Designing a nanobody against a death-on-curing toxin

The target is a death-on-curing family toxin from a type II toxin-antitoxin system of Oerskovia.

Target sequence: MTRYVTLTEAMAVVDRNSWHVRDLGLLDSVCQRPRARMYDVELYEGLDLKAATIMDSANRLHPLHDGNKRLSLILVHVFYALNGRRLVGDQIEMADFVIEVADTHLPLEKMSEWLDAHTRERRG

Starting nanobody sequence: EVQLQASGGGLVQAGGSLRLSCAASRSLLDFPAMGWYRQAPGKQRELVASITFLGDTDYPDSVKGRFAISRDNAENTVYLQMNSLKPEDTAVYYCNTGDYDLRTFWGQGTQVTVSS

Here is the predicted structure of the unmutated complex.
């Protein structure tokens, strides 16, 4: 069963970084999108596609006044950890990826492929 | 703006150990991850260790089991413990973060030379 980042957990990240929420409803929307369903059908199947929605939404909706790119990456790390996975690899490449997502709005499927290539099972 | 300063390199015989330090000018928890990279003459820079803000570590096969990354959040310092060093580990070692604000800053790094 998939575990999702809650608004409470997202707010803890925001508070730790001394960021300022521009719109709490949009932050909640970022947290809720991965679990979206139409009737009984998930709109976003699989962990990587769900993680992509978090990153896409944080960078499109701008729930914070500043720090949305960093927020998006942190929340994706948390999301994977909740589900027994870890985001791994070259940190500079990850930063470049988030910038590309924010600047060009990559399709979710392309984001999902990238995330799959940079995710592993967590140890222990 | 953050500044990262790598230190602790030197000359060591094969089989020896060194510990590198990377001092940051701000909290390490501000970054999703920190990494150690190396570049030997004529070769591309490669990642040799990473640690996330959650404490998850990763290593390429070439150093797995010999290198260990760790951090001290109170001192804003990341460490790389290098054991069982080989001549192939000779390189300039850099620390960096995947933070998009720092993507172009590498600093001078610290030279590690492993003699046979």
């Amino acid at each position: 069963m998939t575990r999702y980042v809650t608004l409470t957990e997202a707010m803890a990240v925001v508070d730790r970084n001394s960021w300022h929420v521009r719109d709490l409803g949009l932050l909640d929307s970022v947290c809720q999108r991965p679990r979206a369903r139409m009737y009984d059908v998930e709109l976003y199947e699989g962990l990587d596609l769900k993680a992509a929605t978090i990153m896409d939404s944080a960078n499109r909706l701008h729930p914070l006044h500043d720090g949305n790119k960093r927020l998006s990456l942190i929340l994706v790390h948390v999301f994977y950890a909740l589900n027994g996975r870890r985001l791994v690899g070259d940190q500079i490449e990850m930063a470049d990826f988030v910038i590309e997502v924010a600047d060009t709005h990559l399709p979710l499927e392309k984001m999902s492929e990238w995330l799959d290539a940079h995710t592993r099972e967590r140890r222990g | 703006e953050v500044q990262l300063q790598a230190s602790g390199g030197g000359l060591v015989q094969a089989g020896g150990s060194l510990r590198l330090s990377c001092a940051a000018s701000r909290s390490l928890l501000d970054f999703p991850a920190m990494g150690w990279y190396r570049q030997a003459p004529g070769k591309q820079r490669e990642l040799v260790a990473s640690i996330t803000f959650l404490g998850d570590t990763d290593y390429p096969d070439s150093v797995k089991g010999r290198f260990a990354i760790s951090r001290d959040n109170a001192e804003n310092t990341v460490y790389l413990q290098m054991n069982s060093l080989k001549p192939e580990d000779t390189a300039v070692y850099y620390c960096n973060t995947g933070d998009y604000d720092l993507r172009t800053f590498w600093g001078q790094g610290t030279q590690v030379t492993v003699s046979s």

Every structure and outcome here comes from computational prediction, not measurement.

1. With the starting nanobody as our template, is Phe53→Leu bad news for binding? Yes, predicted binding suffers badly. Phe53, in the binder's CDR2 loop, rests against Ile74, His77 and Val78 on a target helix. Leucine is also hydrophobic but lacks the flat ring. The variant yields no reliable complex, so its new contacts are unknown.

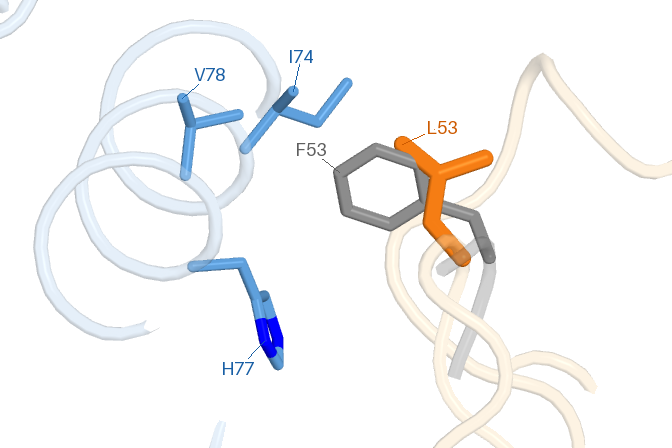
Phe53→Leu is shown with the old side chain in gray, the new one in orange, and target Ile74, His77 and Val78 in blue. Only one of the repeated predictions is pictured each time, with dashes for its possible hydrogen bonds; only those that persist from model to model count as bonds in the text.

2. How does Gly98→Lys affect affinity? Predicted affinity falls sharply. Gly98, in CDR3, only grazes target Gln91, Ile92 and Ala95, and the lysine variant cannot be placed with confidence. A charged side chain may be costly to bury against these uncharged residues.

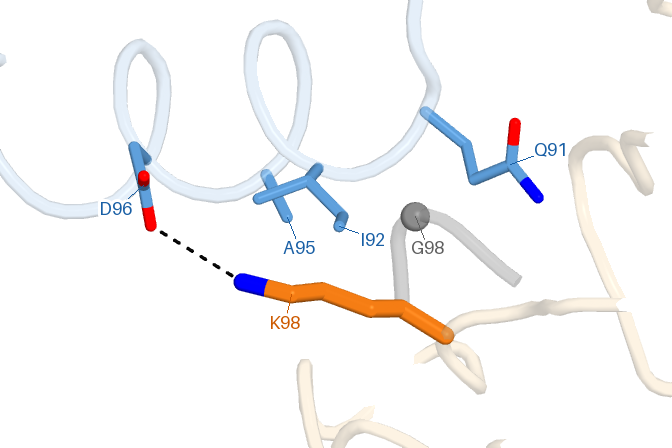
Gly98→Lys is shown near target Gln91, Ile92, Ala95 and Asp96.

3. Is there any binding penalty from Leu54→Ala? Yes, a large one is predicted. Leu54, in CDR2, leans on target His77, and with alanine no convincing binding arrangement emerges. A lone methyl group probably cannot cover the surface that leucine does.

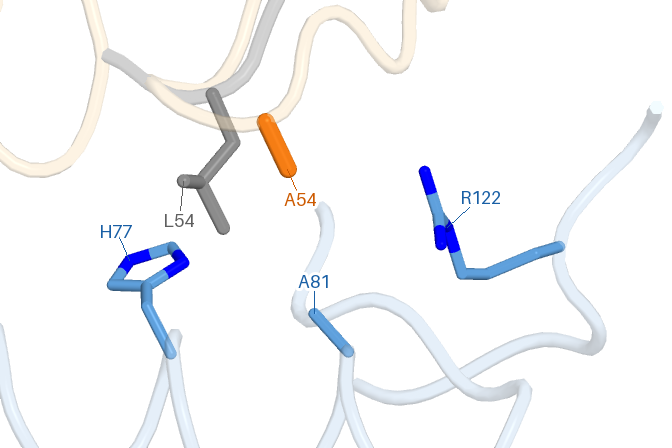
Leu54→Ala appears beside target His77, Ala81 and Arg122.

4. Does Leu54→Ser make the binder stick better? No, modelled binding is much worse, and the complex is again uncertain. Serine is both short and polar, so it plausibly fails to replace leucine's nonpolar contact with target His77.

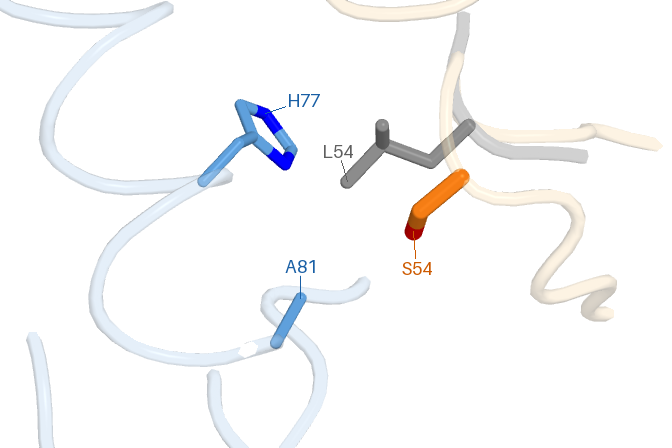
Leu54→Ser appears beside target His77 and Ala81.

5. Does Thr52→Glu spell trouble for binding? Yes, predicted binding suffers greatly. Thr52 in CDR2 also lies against target His77. The variant has no dependable placement, but a long, charged glutamate may fit poorly where the compact threonine sits.

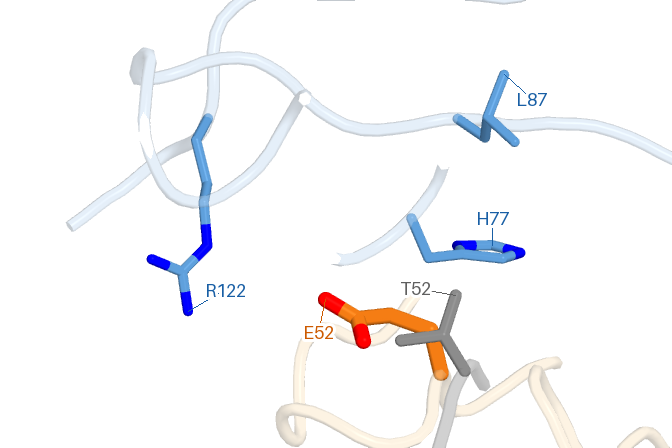
Thr52→Glu is drawn with target His77, Leu87 and Arg122.

6. What does Arg26→Tyr/Asp56→Ser do to affinity? Computed affinity drops steeply, leaving no trustworthy complex. Replacing Arg26 in CDR1 removes a positive charge near target Arg70, which might seem helpful. Replacing Asp56 in CDR2, however, removes a side chain that touches target Arg86 and forms a salt bridge with target Arg122. The lost bridge is a reasonable suspect, though the substitutions are not tested separately.

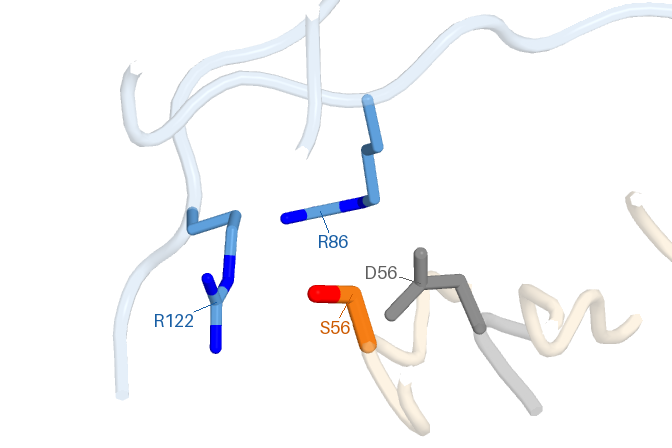
Asp56→Ser is drawn with target Arg86 and Arg122.

7. Does Leu29→Ile carry a binding penalty? None is predicted, and no bonus either. Both isomers lie against target Arg16 from CDR1. Elsewhere, binder Tyr37 loses its hydrogen bond to the backbone of target Gln91, and binder Asp58 its salt bridge to target Arg86, without evident net cost. The template keeps leucine.

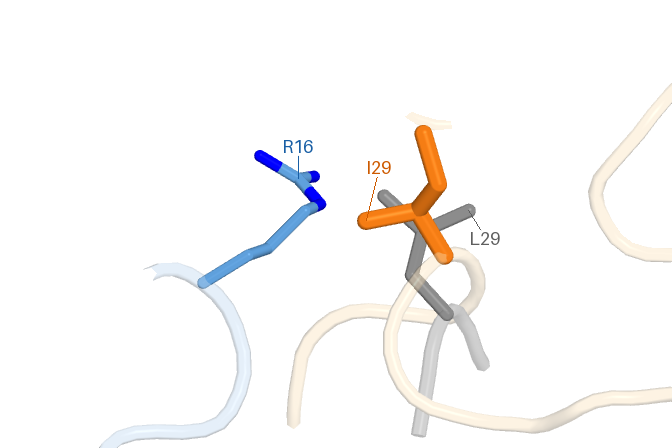
Leu29→Ile is shown next to target Arg16.

8. Would Leu54→Arg give the binder a better grip? No, predicted binding is far weaker, with no credible bound structure. Arginine has the reach that alanine and serine lack, but its bulk and charge probably suit the spot beside target His77 poorly, especially with target Arg122 nearby.

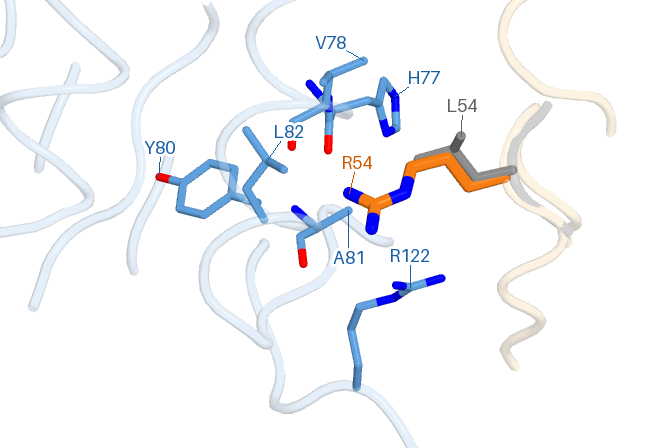
Leu54→Arg is laid onto the template's pose among target His77, Val78, Tyr80, Ala81, Leu82 and Arg122.

9. Is Phe53→Val bad news for binding? No, the prediction is neutral, and the template is unchanged. Valine still touches target Ile74 but gives up His77 and Val78. Meanwhile, binder Leu54 reaches target Val78 and binder Arg103 forms a salt bridge with target Asp96, although binder Tyr37 loses its bond to the target's Gln91 backbone. These shifts may balance out, but they do not explain why valine is tolerated when leucine is not.

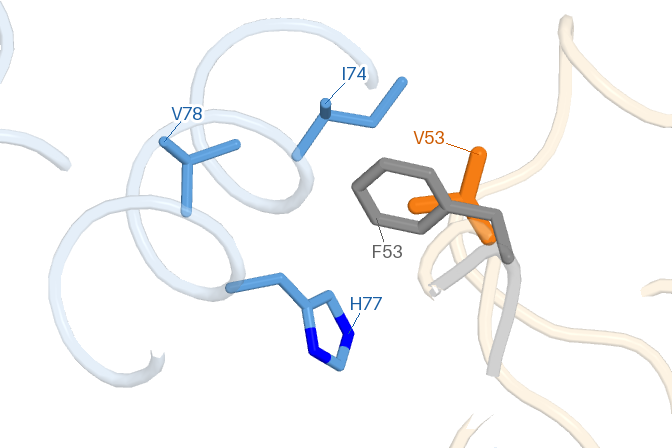
Phe53→Val is shown against target Ile74, His77 and Val78.

10. How does affinity respond to Thr52→Val/Asp58→Thr? It is predicted to fall a long way, and the binder's placement becomes unreliable. In CDR2, valine removes a hydroxyl near target His77, while threonine removes the charge of Asp58, which pairs with target Arg86 and sits against Val88. Either loss could be responsible.

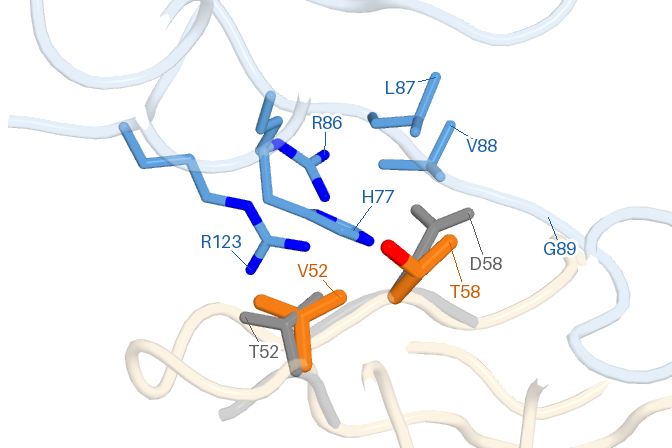
Thr52→Val/Asp58→Thr is laid onto the template's pose near target His77, Arg86, Leu87 and Val88.

11. Any binding penalty from Gly98→Tyr? None; the prediction is a bonus, and this variant becomes the template. Where glycine hardly reaches the target, tyrosine settles against its Leu73, Gln91 and Ala95. Neighboring CDR3 contacts also shift: binder Leu102 gains contact with target Lys69, Ala95 and Val98, while binder Asp99 loses its salt bridge to target Arg70 and binder Tyr100 leaves target Lys69. Given lysine's result, this space seems to suit an uncharged ring rather than just any large side chain.

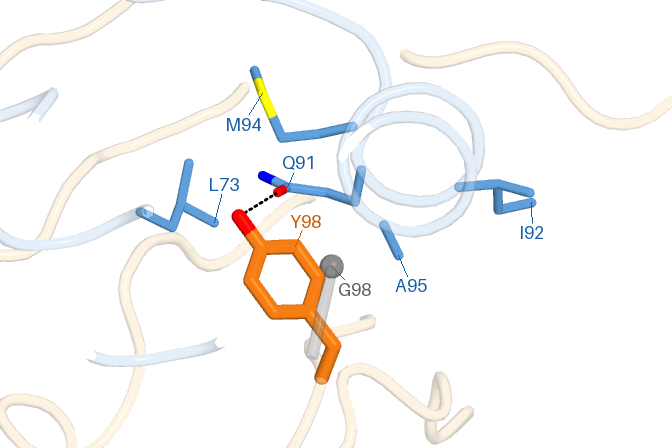
Gly98→Tyr is shown among target Leu73, Gln91, Ile92, Met94 and Ala95.

12. Does Phe53→Tyr/Tyr100→Phe make the binder stick better? Yes, predicted binding improves, and both substitutions enter the template. Tyr53 keeps the contact with target Ile74 but not those with His77 and Val78. Phe100, in CDR3, stays against target Arg70 and adds Asp66. Binder Pro32 now meets target Ile74, and the backbones of binder Asp30 and Gly35 form hydrogen bonds with target Asn17 and Gln91, respectively. The gain may reflect a better overall fit, and neither substitution can be credited alone.

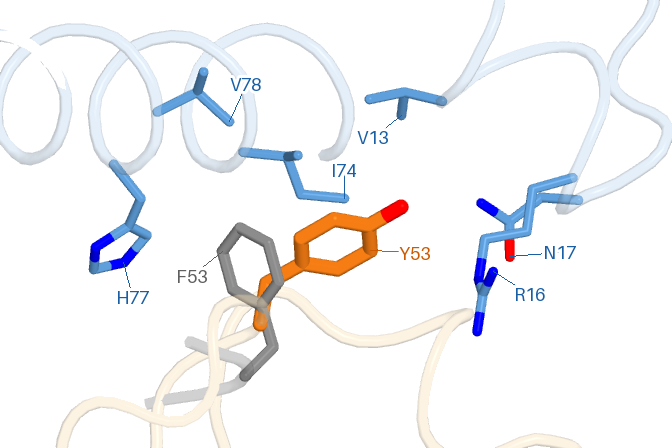
Phe53→Tyr is shown among target Val13, Arg16, Asn17, Ile74, His77 and Val78.

13. Is Asp58→Thr on its own bad news? Yes, modelled binding suffers severely, and no reliable complex remains. In this template, Asp58 forms salt bridges with target Arg86 and Arg120 and touches Val88. Neutral threonine cannot pair with those charges, which likely explains the loss and may also account for step 10, though Thr52→Val is not thereby cleared.

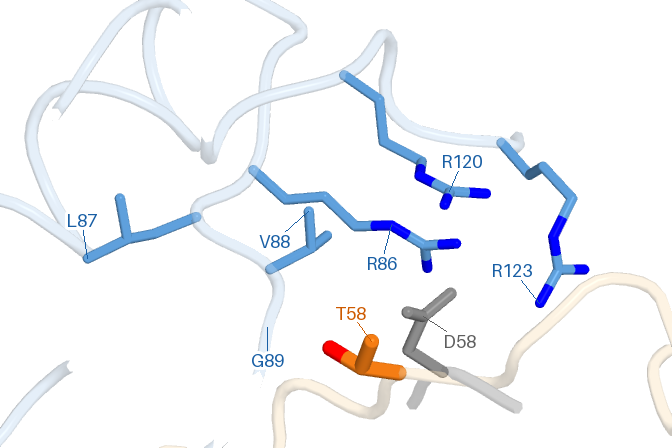
Asp58→Thr appears near target Arg86, Val88, Arg120 and Arg123.

14. What effect does Asp30→Glu/Leu54→Phe have on affinity? Predicted affinity decreases, so the template stands. In CDR1, Glu30 keeps the backbone hydrogen bond to target Asn17, presses against that residue and gains a salt bridge with target Arg70. Phe54 spreads over target His77, Val78 and Ala81, where leucine touches only Val78. Both positions gain contacts, so the contacts alone do not explain the decline.

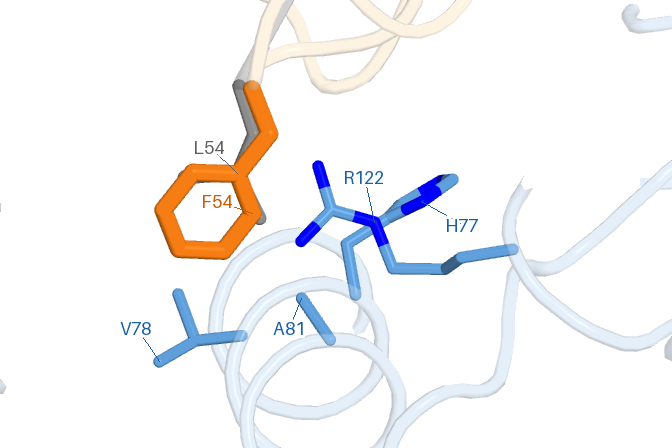
Leu54→Phe appears with target His77, Val78, Ala81 and Arg122.

15. Is there a penalty for Asp30→Glu alone? None; predicted binding improves, and Glu30 joins the template. Its backbone hydrogen bond to target Asn17 gives way to close contact with that residue and a salt bridge to target Arg70. Glutamate's extra methylene presumably brings the charge within reach. This points to Phe54 as the liability in step 14, perhaps because its ring is too bulky.

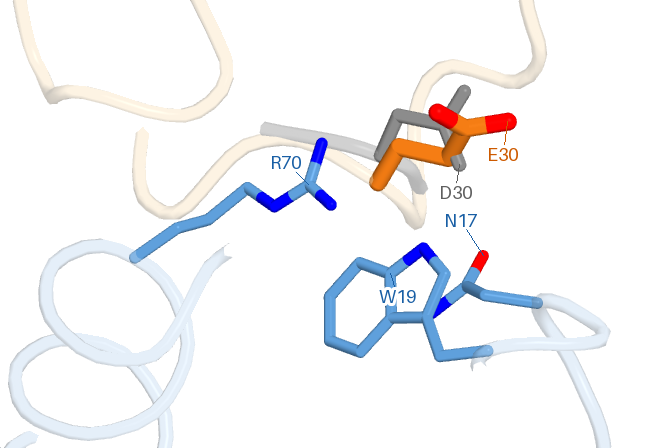
Asp30→Glu is drawn with target Asn17, Trp19 and Arg70.

16. Does Asp56→Glu help the binder hold on? No, predicted binding worsens, and the template keeps aspartate. Either acid touches target Arg122 and forms a salt bridge with it, but with glutamate, neighboring binder Thr57 loses its backbone hydrogen bond to target Arg86. Where aspartate already reaches its partner, extra length may simply displace the loop.

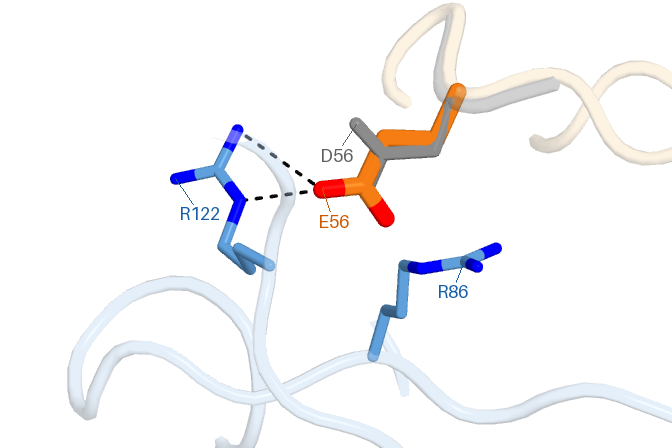
Asp56→Glu is drawn with target Arg86 and Arg122.

The best design overall carries Asp30→Glu/Phe53→Tyr/Gly98→Tyr/Tyr100→Phe. Its interface is modelled with confidence, and it is predicted to bind far better than the starting nanobody.

Final sequence: EVQLQASGGGLVQAGGSLRLSCAASRSLLEFPAMGWYRQAPGKQRELVASITYLGDTDYPDSVKGRFAISRDNAENTVYLQMNSLKPEDTAVYYCNTYDFDLRTFWGQGTQVTVSS

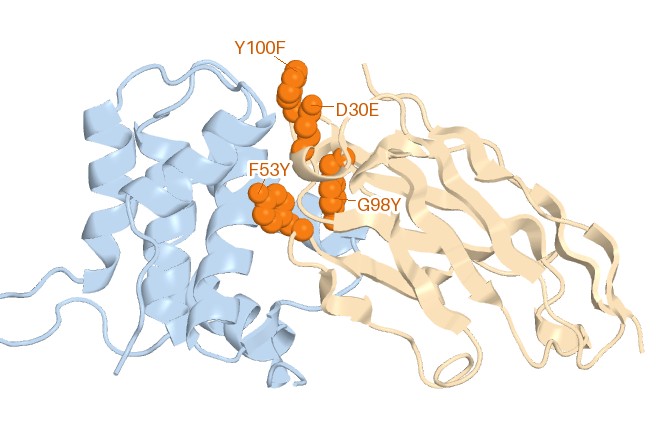
The whole final complex shows the target in pale blue and the binder in pale orange, with side chains that differ from the start as orange spheres.

The predictions favor a binder that meets this target's arginines with acids of suitable length: Glu30 for target Arg70, Asp56 for target Arg122, and Asp58 for target Arg86 and Arg120. They also favor tyrosine at binder position 98, which in the final model lies against target Gln91 and Ala95 and forms a hydrogen bond with the Gln91 backbone. Around it, binder Tyr37 and Asn96 also bond to target Gln91, Leu102 covers target Leu73 and Val98, and Trp106 meets target Ile92, though these positions are untested.

Along the target helix bearing Ile74, His77 and Val78, the predictions favor keeping the binder's compact Thr52 and nonpolar, medium-sized Leu54. Binder Tyr53 and Phe100 are supported as a pair. The substitutions to avoid, by these predictions, are leucine at 53, a charge such as Glu52 or Lys98, smaller or bulkier replacements for Leu54, a longer acid at 56, and loss of the acid at 58.